# Substitutions in a minibinder against an Aspergillus HPt domain-containing protein

The target was an HPt domain-containing protein from Aspergillus.

Target sequence: MAEETFEKKLRKLPSDAVDLETFYEIVYMDDDDSHAYSAEIVYGFFSQAEESFKEIDEALKQKELGVIVKTAKFLEGSSQTLGLSKVTDGLLKIQDDCNKQIEDGNEELDSFLERIMKALKSVKADYSVVKGAFKEVYDIEDDEEDDEDN

Starting binder sequence: SILEELKRKFKAADTEEEQFPVILEFIADVRKNKGLLSEEEREEYKEALREAVEQYKENREANQ

Predicted starting complex, target first:
């Protein structure tokens, strides 16, 4: 019987979205075959990322470009640490565009913010793919089981 | 040192929300310097990281 080992599950992570060499350095520090340490890091990242997305959504509504940059930079660093290549790159692009608009913005503000909103949607989509993939690697149950009965 | 920074920042963090970024920063800092670490230092840092993750987990669970 070919058990699907944890290593084989990791190799199913989408290689264009997750730099496996980078993420494996976190996995390598696990104490045992439960992989509880790396699971906790991934789980904590989900919580952090989802809170950061809410903050960026609010900053878009308030037209606060500086808050968008600060929050995107924070999440980008965390994403890079886990090796989340697409999420990282999308957050960098948002930061770069916002900084250029702050310094030398020629684009009408509402049009600019609509472009950032679309870029954020793309980042959220990339994040959703990665979250789904990690849930399968760590056998994480549906969010409904996680919170609705408590 | 990297370890002293982890201890200092983690001690200053009051919530799990503040603790988690410190953990990720430590991982990134260790990675940046891993070619310079002795086996003893790597093991020391791994133990400190496990302890930090455990404290974060306890704090998060207490917040539930």
């Amino acid at each position: 019987m070919a058990e699907e080992t944890f290593e084989k599950k990791l190799r199913k992570l989408p290689s264009d979205a997750v730099d496996l060499e980078t993420f494996y350095e976190i996995v390598y520090m696990d104490d045992d075959d439960s992989h509880a340490y790396s699971a906790e890091i991934v789980y904590g990242f989900f919580s952090q990322a989802e809170e950061s997305f809410k903050e960026i959504d609010e900053a878009l509504k308030q037209k606060e470009l500086g808050v968008i940059v600060k929050t995107a930079k924070f999440l980008e660093g965390s994403s890079q640490t886990l090796g989340l290549s697409k999420v990282t790159d999308g957050l960098l692009k948002i930061q770069d565009d916002c900084n250029k608009q702050i310094e030398d913005g020629n684009e009408e503000l509402d049009s600019f913010l609509e472009r950032i909103m679309k870029a954020l949607k793309s980042v959220k989509a990339d994040y959703s793919v990665v979250k789904g993939a990690f849930k399968e690697v760590y056998d994480i149950e549906d969010d409904e089981e996680d919170d609705e009965d408590n | 040192s990297i370890l002293e920074e982890l201890k200092r920042k983690f001690k200053a963090a009051d919530t799990e929300e503040e603790q988690f970024p410190v953990i990720l920063e430590f991982i990134a800092d260790v990675r940046k310097n891993k070619g310079l670490l002795s086996e003893e230092e790597r093991e020391e840092y791994k133990e400190a990281l496990r302890e930090a993750v455990e404290q974060y987990k306890e704090n998060r669970e207490a917040n539930q």

All structures and changes in binding described here were predicted by computation, and none was observed experimentally.

## Phe20Leu

Phe20, in helix 2 of the binder, lay against target Ile41, Gly44, Phe45 and Gln48. Its replacement with leucine was predicted to be tolerated, with no clear gain, and the starting design remained the template. Leu20 kept the contacts with Gly44 and Gln48 but lost those with Ile41 and Phe45. A fairly large aliphatic side chain apparently covered enough of this surface to stand in for the ring.

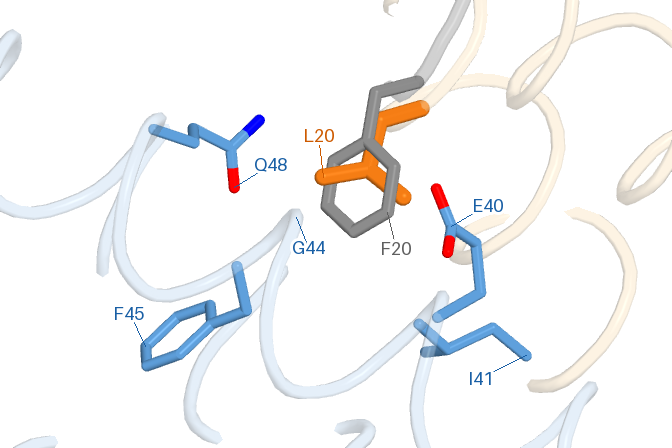
Phe20Leu beside target Ile41, Gly44, Phe45 and Gln48, with the old side chain in gray, the new one in orange and target residues in blue. Dashes in these pictures mark polar contacts in a single prediction; the description keeps to bonds found in a majority of the models.

## Lys34Arg

Binder Lys34, in helix 2, formed a salt bridge with target Glu25. Arginine left predicted affinity essentially unchanged and was not retained. It formed the same bridge, suggesting that either basic side chain could serve.

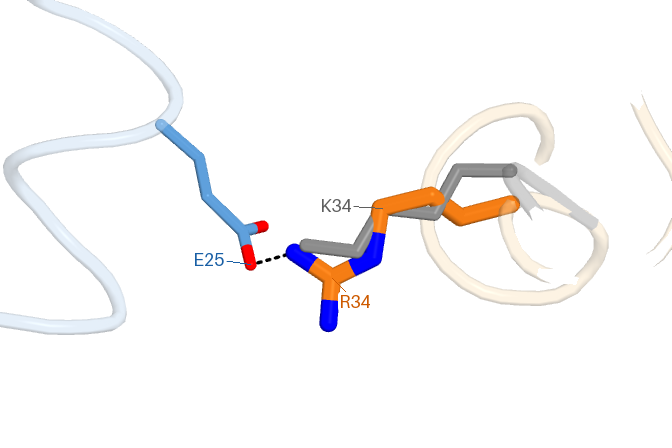
Lys34Arg with target Glu25.

## Leu24Ile

Leu24, also in binder helix 2, rested on target Ser78. The isoleucine design was predicted to bind about as well as the template, which was kept. Ile24 touched target Thr81 as well as Ser78, but this wider contact brought no evident benefit on its own.

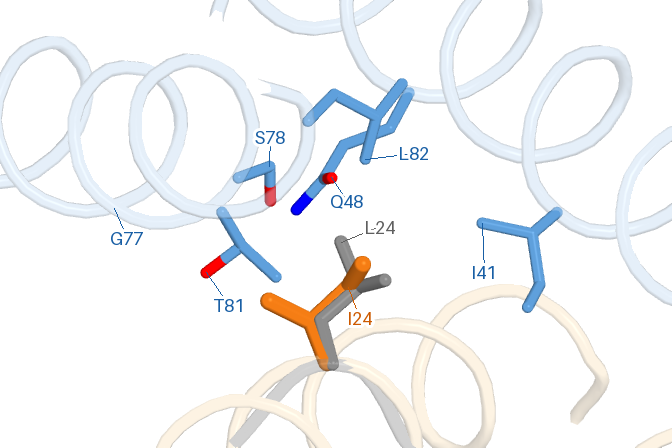
Leu24Ile near target Ser78, Thr81 and Leu82.

## Arg31Lys/Arg50Lys/Tyr56Leu/Arg60Lys

In binder helix 2, Arg31 hydrogen-bonded to the backbone of target Thr22 and Thr81 and paired with Glu25. In helix 3, Arg50 paired with target Asp31, Tyr56 contacted Glu40 and Gly44, and Arg60 paired with Glu40 while touching Tyr43. Together, the substitutions were predicted to be tolerated, and the template stood.

Lys50 and Lys60 preserved their salt bridges. Lys31 still bonded to Thr22 but lost the bridge and the bond to Thr81, and Leu56 only grazed Glu40. New packing of binder Ile27 against target Ile26 and Ile41 may have offset these losses.

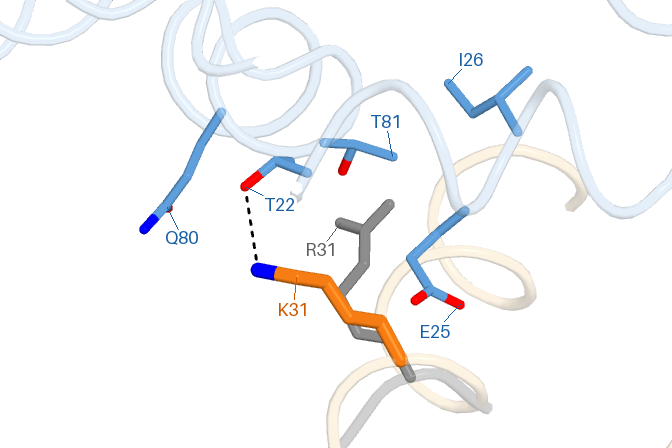
Arg31Lys among target Thr22, Glu25 and Thr81.

## Phe20Asn/Arg31Gln/Lys34Arg/Lys46Met

This design changed the binder's Phe20 ring on the target surface around Gly44, both basic residues paired with target Glu25, and Lys46 in helix 3, which lay on target Met29. It was a much poorer predicted binder and was discarded.

Asn20 contacted only Gly44, with a hydrogen bond to its backbone, and Gln31 reached only Thr81. Arg34 and Met46 kept their predecessors' partners, but the bridge from binder Arg50 to target Asp31 disappeared. Lost nonpolar coverage at position 20 and lost charge pairing were plausible causes, although they could not be separated.

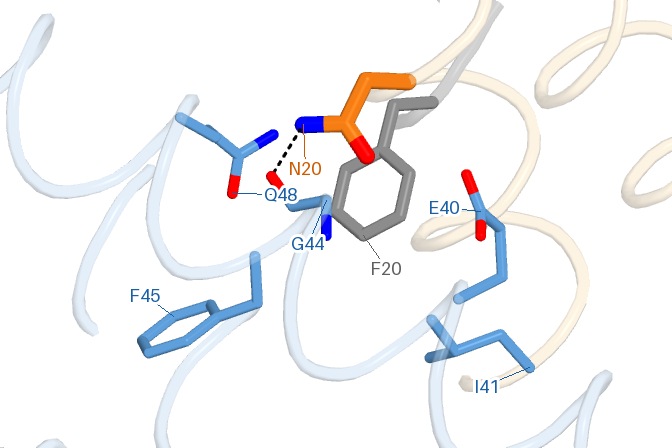
Phe20Asn beside target Ile41, Gly44, Phe45 and Gln48.

## Ile23Val/Leu24Ala/Lys34Arg/Lys57Ile

In the binder, Ile23 of helix 2 brushed target Ile41, Leu24 met Ser78, Lys34 paired with Glu25, and Lys57 of helix 3 lay against Glu40. The combined substitutions were expected to reduce affinity sharply and were dropped. The binder could not be placed reliably on the target, so no new contacts could be assigned. Shortening neighboring nonpolar side chains may have removed needed packing, but the loss of a positive charge beside Glu40 could also have mattered.

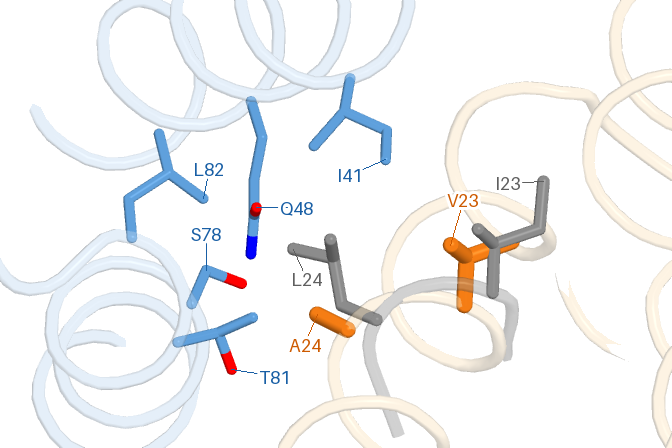
Leu24Ala and Ile23Val near target Ile41, Ser78 and Thr81.

## Phe20Tyr

Tyrosine added a hydroxyl to the binder ring that covered target Ile41, Gly44, Phe45 and Gln48. Predicted binding was about the same, and the template did not change. Tyr20 preserved the packing and added hydrogen bonds to the backbone of Ile41 and Phase45's peptide group. The cost of removing the hydroxyl from water may have canceled their benefit.

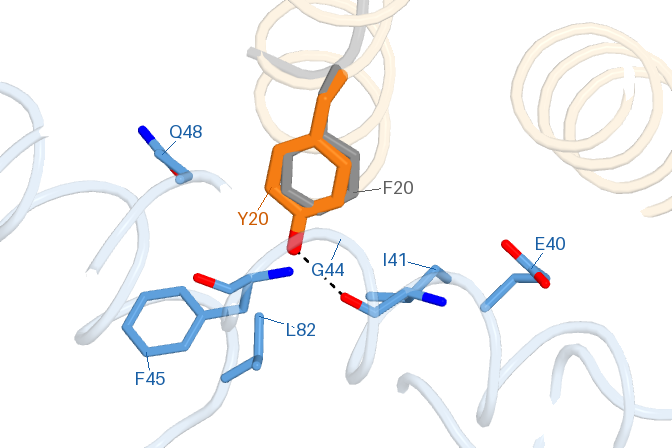
Phe20Tyr with target Ile41, Gly44, Phe45 and Gln48.

## Leu24Arg/Arg50Gln/Tyr56Lys/Lys57Phe

Binder Leu24 had contacted target Ser78, Arg50 had paired with Asp31, and Tyr56 and Lys57 had both met Glu40, with Tyr56 also touching Gly44. This set was predicted to be severely damaging and was rejected. No dependable binding arrangement emerged. A long, charged side chain may have fitted poorly at position 24, and glutamine could not form a salt bridge with Asp31, but neither effect was isolated.

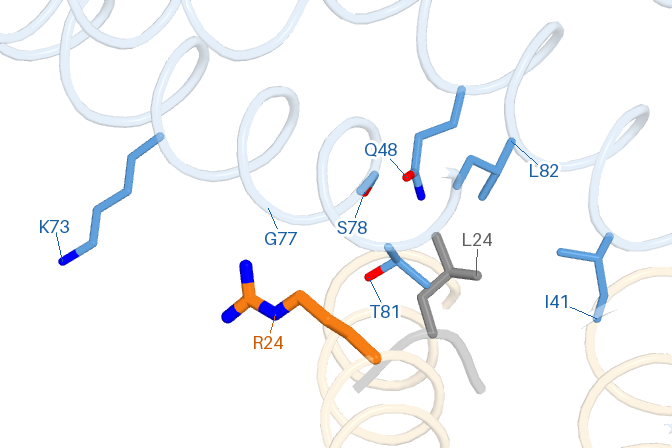
Leu24Arg near target Gly77, Ser78, Thr81 and Leu82.

## Glu17Tyr

Glu17, in binder helix 2, had no persistent contact with the target. Tyrosine was predicted to be neutral and was not adopted. Its ring reached target Glu51, a contact at the edge of the interface that seemed to add little.

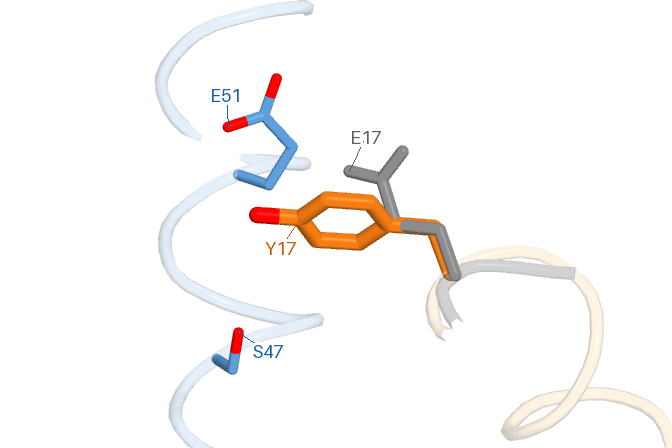
Glu17Tyr near target Ser47 and Glu51.

## Glu17Lys/Phe20Tyr/Leu24Ile/Arg60Val

These substitutions replaced the binder's unengaged Glu17, Phe20 on the target surface around Gly44, Leu24 on target Ser78, and Arg60, which met target Glu40 and Tyr43. The design was predicted to bind more tightly and became the template.

Lys17 formed a salt bridge with target Glu51, Tyr20 bonded to the backbone of Ile41 and Phase45, and Ile24 extended to Thr81. Val60 gave up the bridge to Glu40 and scarcely reached it. Phe20Tyr and Leu24Ile had each been neutral alone, so small gains may have accumulated, but no single substitution could be credited.

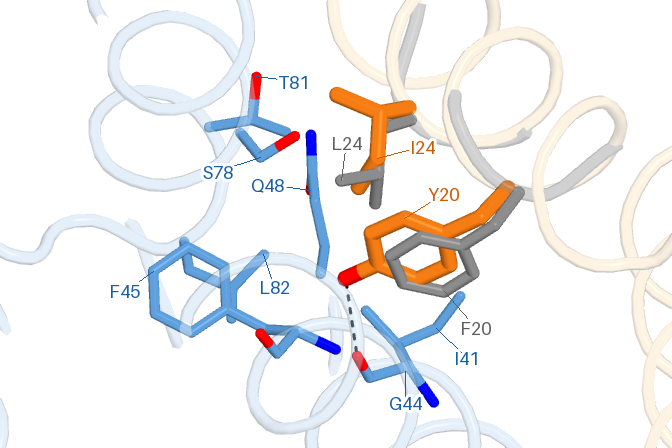
Phe20Tyr and Leu24Ile with target Ile41, Phe45, Ser78 and Thr81.

## Tyr20Ile/Ile24Glu/Ala28Gln/Val60Arg

In the new template, Tyr20 engaged target Ile41, Gly44, Phe45 and Gln48, and Ile24 lay on Ser78 and Thr81. Binder Ala28, in helix 2, and Val60 made only marginal contact with target Thr81 and Glu40, respectively. The substituted design was a poorer predicted binder and was set aside.

Glu24 hydrogen-bonded to target Gln48 and Ser78, Gln28 bonded to Thr81, and Arg60 restored the bridge to Glu40. Ile20, however, touched only Gly44. The added polar contacts probably failed to compensate for reduced nonpolar packing at positions 20 and 24.

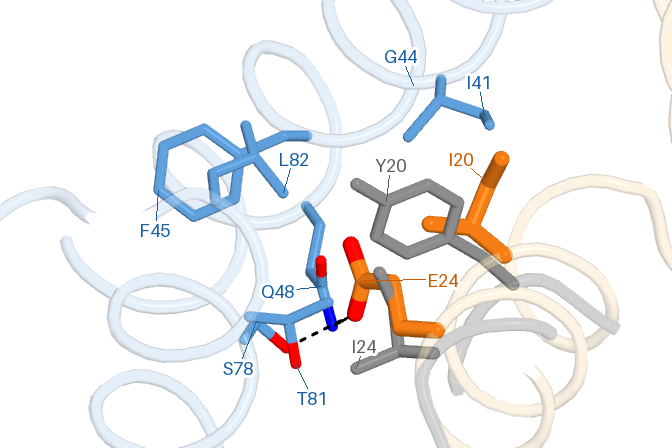
Tyr20Ile and Ile24Glu near target Gly44, Gln48, Ser78 and Thr81.

## Lys17Arg/Tyr20Phe/Ile23Val/Lys34Arg

Binder Lys17 paired with target Glu51, and Tyr20 bonded to the backbone of Ile41 and Phe45. Ile23 lightly touched target Ile41, and Lys34 only just reached Glu25 in this template. With these conservative substitutions the design was predicted to bind more weakly, and it was not kept.

Arg17 and Arg34 formed salt bridges with Glu51 and Glu25, Val23 remained marginal, and Phe20 kept the packing without the hydrogen bonds. Because phenylalanine and tyrosine had been equivalent earlier, the missing hydroxyl was an uncertain explanation, and the contacts did not settle the cause.

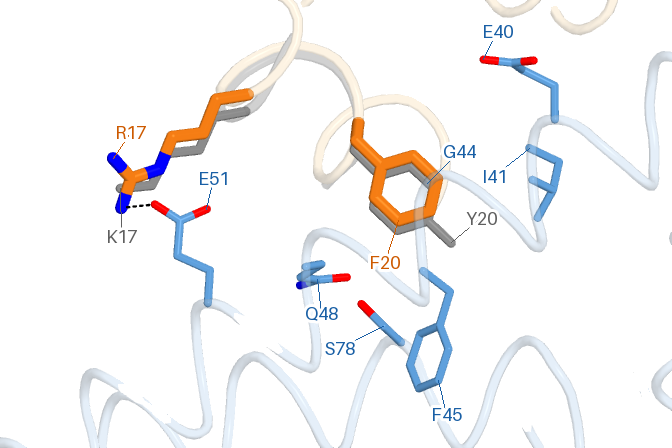
Tyr20Phe and Lys17Arg with target Ile41, Phe45, Gln48 and Glu51.

## Ile24Glu/Ala28Ser/Val53Trp/Val60His

Binder Ile24 contacted target Ser78 and Thr81, and Val53, in helix 3, sat against Tyr37 and Glu40. Ala28 and Val60 were barely engaged. A large drop in affinity was predicted, and the template was retained. The position of the binder on the target was too uncertain to define contacts. Tryptophan may have been too bulky for the valine site, and a charge at position 24 may have contributed.

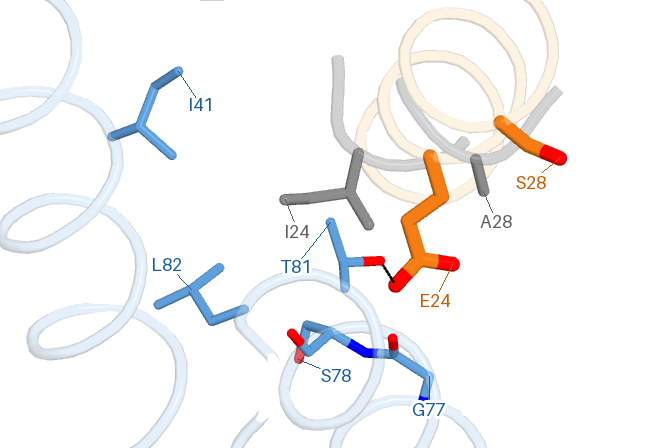
Ile24Glu and Ala28Ser near target Gly77, Ser78 and Thr81.

## Tyr20Val

Valine alone replaced binder Tyr20, whose ring spanned target Ile41, Gly44, Phe45 and Gln48. The design was predicted to bind far more weakly and was abandoned. Val20 contacted only Gly44, as asparagine and isoleucine had, and new contacts elsewhere did not compensate. Since leucine had been tolerated in the starting design, the site probably required nonpolar bulk extending well away from the helix, which a short, β-branched side chain could not supply.

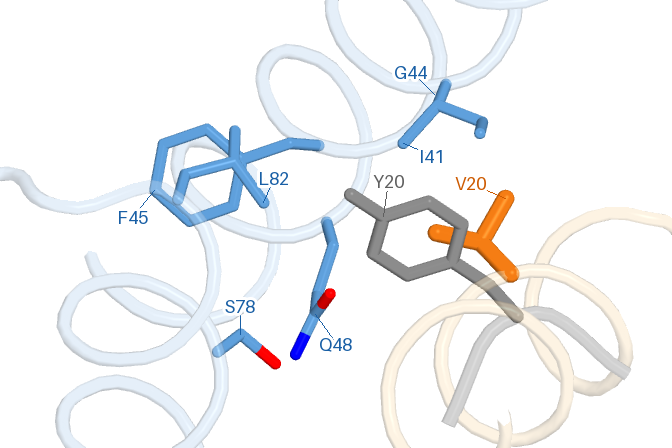
Tyr20Val beside target Ile41, Gly44, Phe45 and Gln48.

## Leu49Phe

Leu49, in binder helix 3, was in contact with target Met29 and Tyr37. Phenylalanine was predicted to be advantageous, and this design became the template. Phe49 kept both partners and also reached target Ile41. Binder Ile27 gained contact with target Ile26, and binder Glu54 hydrogen-bonded to Tyr37, while Arg50 lost its packing against Asp31. The larger ring probably filled this hydrophobic patch more completely.

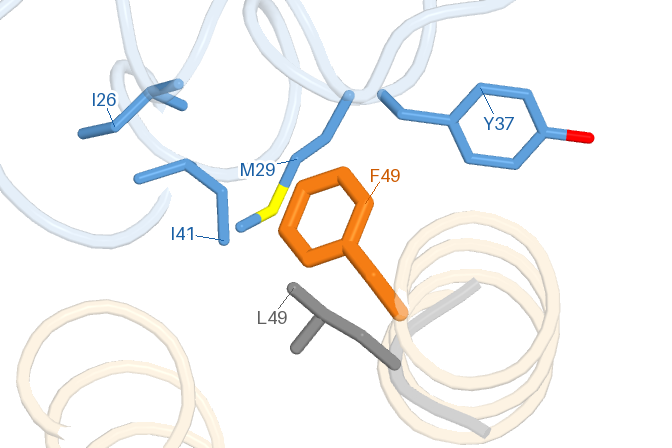
Leu49Phe among target Ile26, Met29, Tyr37 and Ile41.

## Lys17Ala

Binder Lys17 formed a salt bridge with target Glu51. Truncation to alanine was predicted to be tolerated, and the template kept its lysine. Ala17 made no lasting target contact, which suggested that the bridge contributed little in this template.

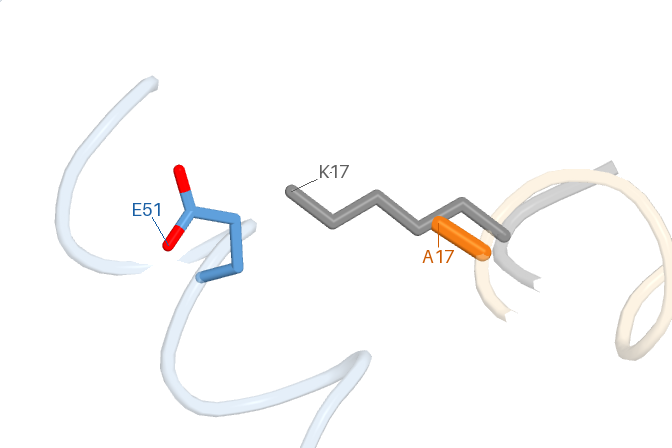
Lys17Ala near target Glu51.

## Final design

The best design carried Glu17Lys/Phe20Tyr/Leu24Ile/Leu49Phe/Arg60Val. It was a much better predicted binder than the starting design, and its interface was modelled with confidence.

Final binder sequence: SILEELKRKFKAADTEKEQYPVIIEFIADVRKNKGLLSEEEREEYKEAFREAVEQYKENVEANQ

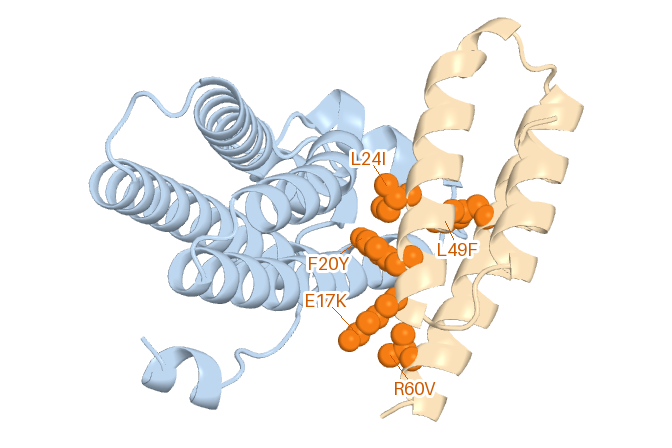
The final complex, with the target in pale blue, the binder in pale orange and side chains that differ from the start as orange spheres.

## What the predictions favored

The predictions favored large, mostly nonpolar side chains at two binder positions. Position 20 needed reach across the target surface formed by Ile41, Gly44, Phe45 and Gln48, where tyrosine, phenylalanine and leucine were comparable in the starting design. At position 49, phenylalanine was preferred to leucine against target Met29, Tyr37 and Ile41. Leucine or isoleucine suited position 24 on target Ser78, and binder Pro21, Ile27 and Val53 supplied further packing.

Around this core, binder Arg31 and Lys34 paired with target Glu25, and Arg50 with Asp31. Exchanges between lysine and arginine were tolerated at these positions in the starting design, while salt bridges from positions 17 and 60 appeared dispensable.

The clearest substitution to avoid was valine at position 20. Asparagine or isoleucine at 20, valine at 23, alanine or a charged residue at 24, loss of Lys57 and tryptophan at 53 also occurred only in poorer predicted binders, although always alongside other substitutions.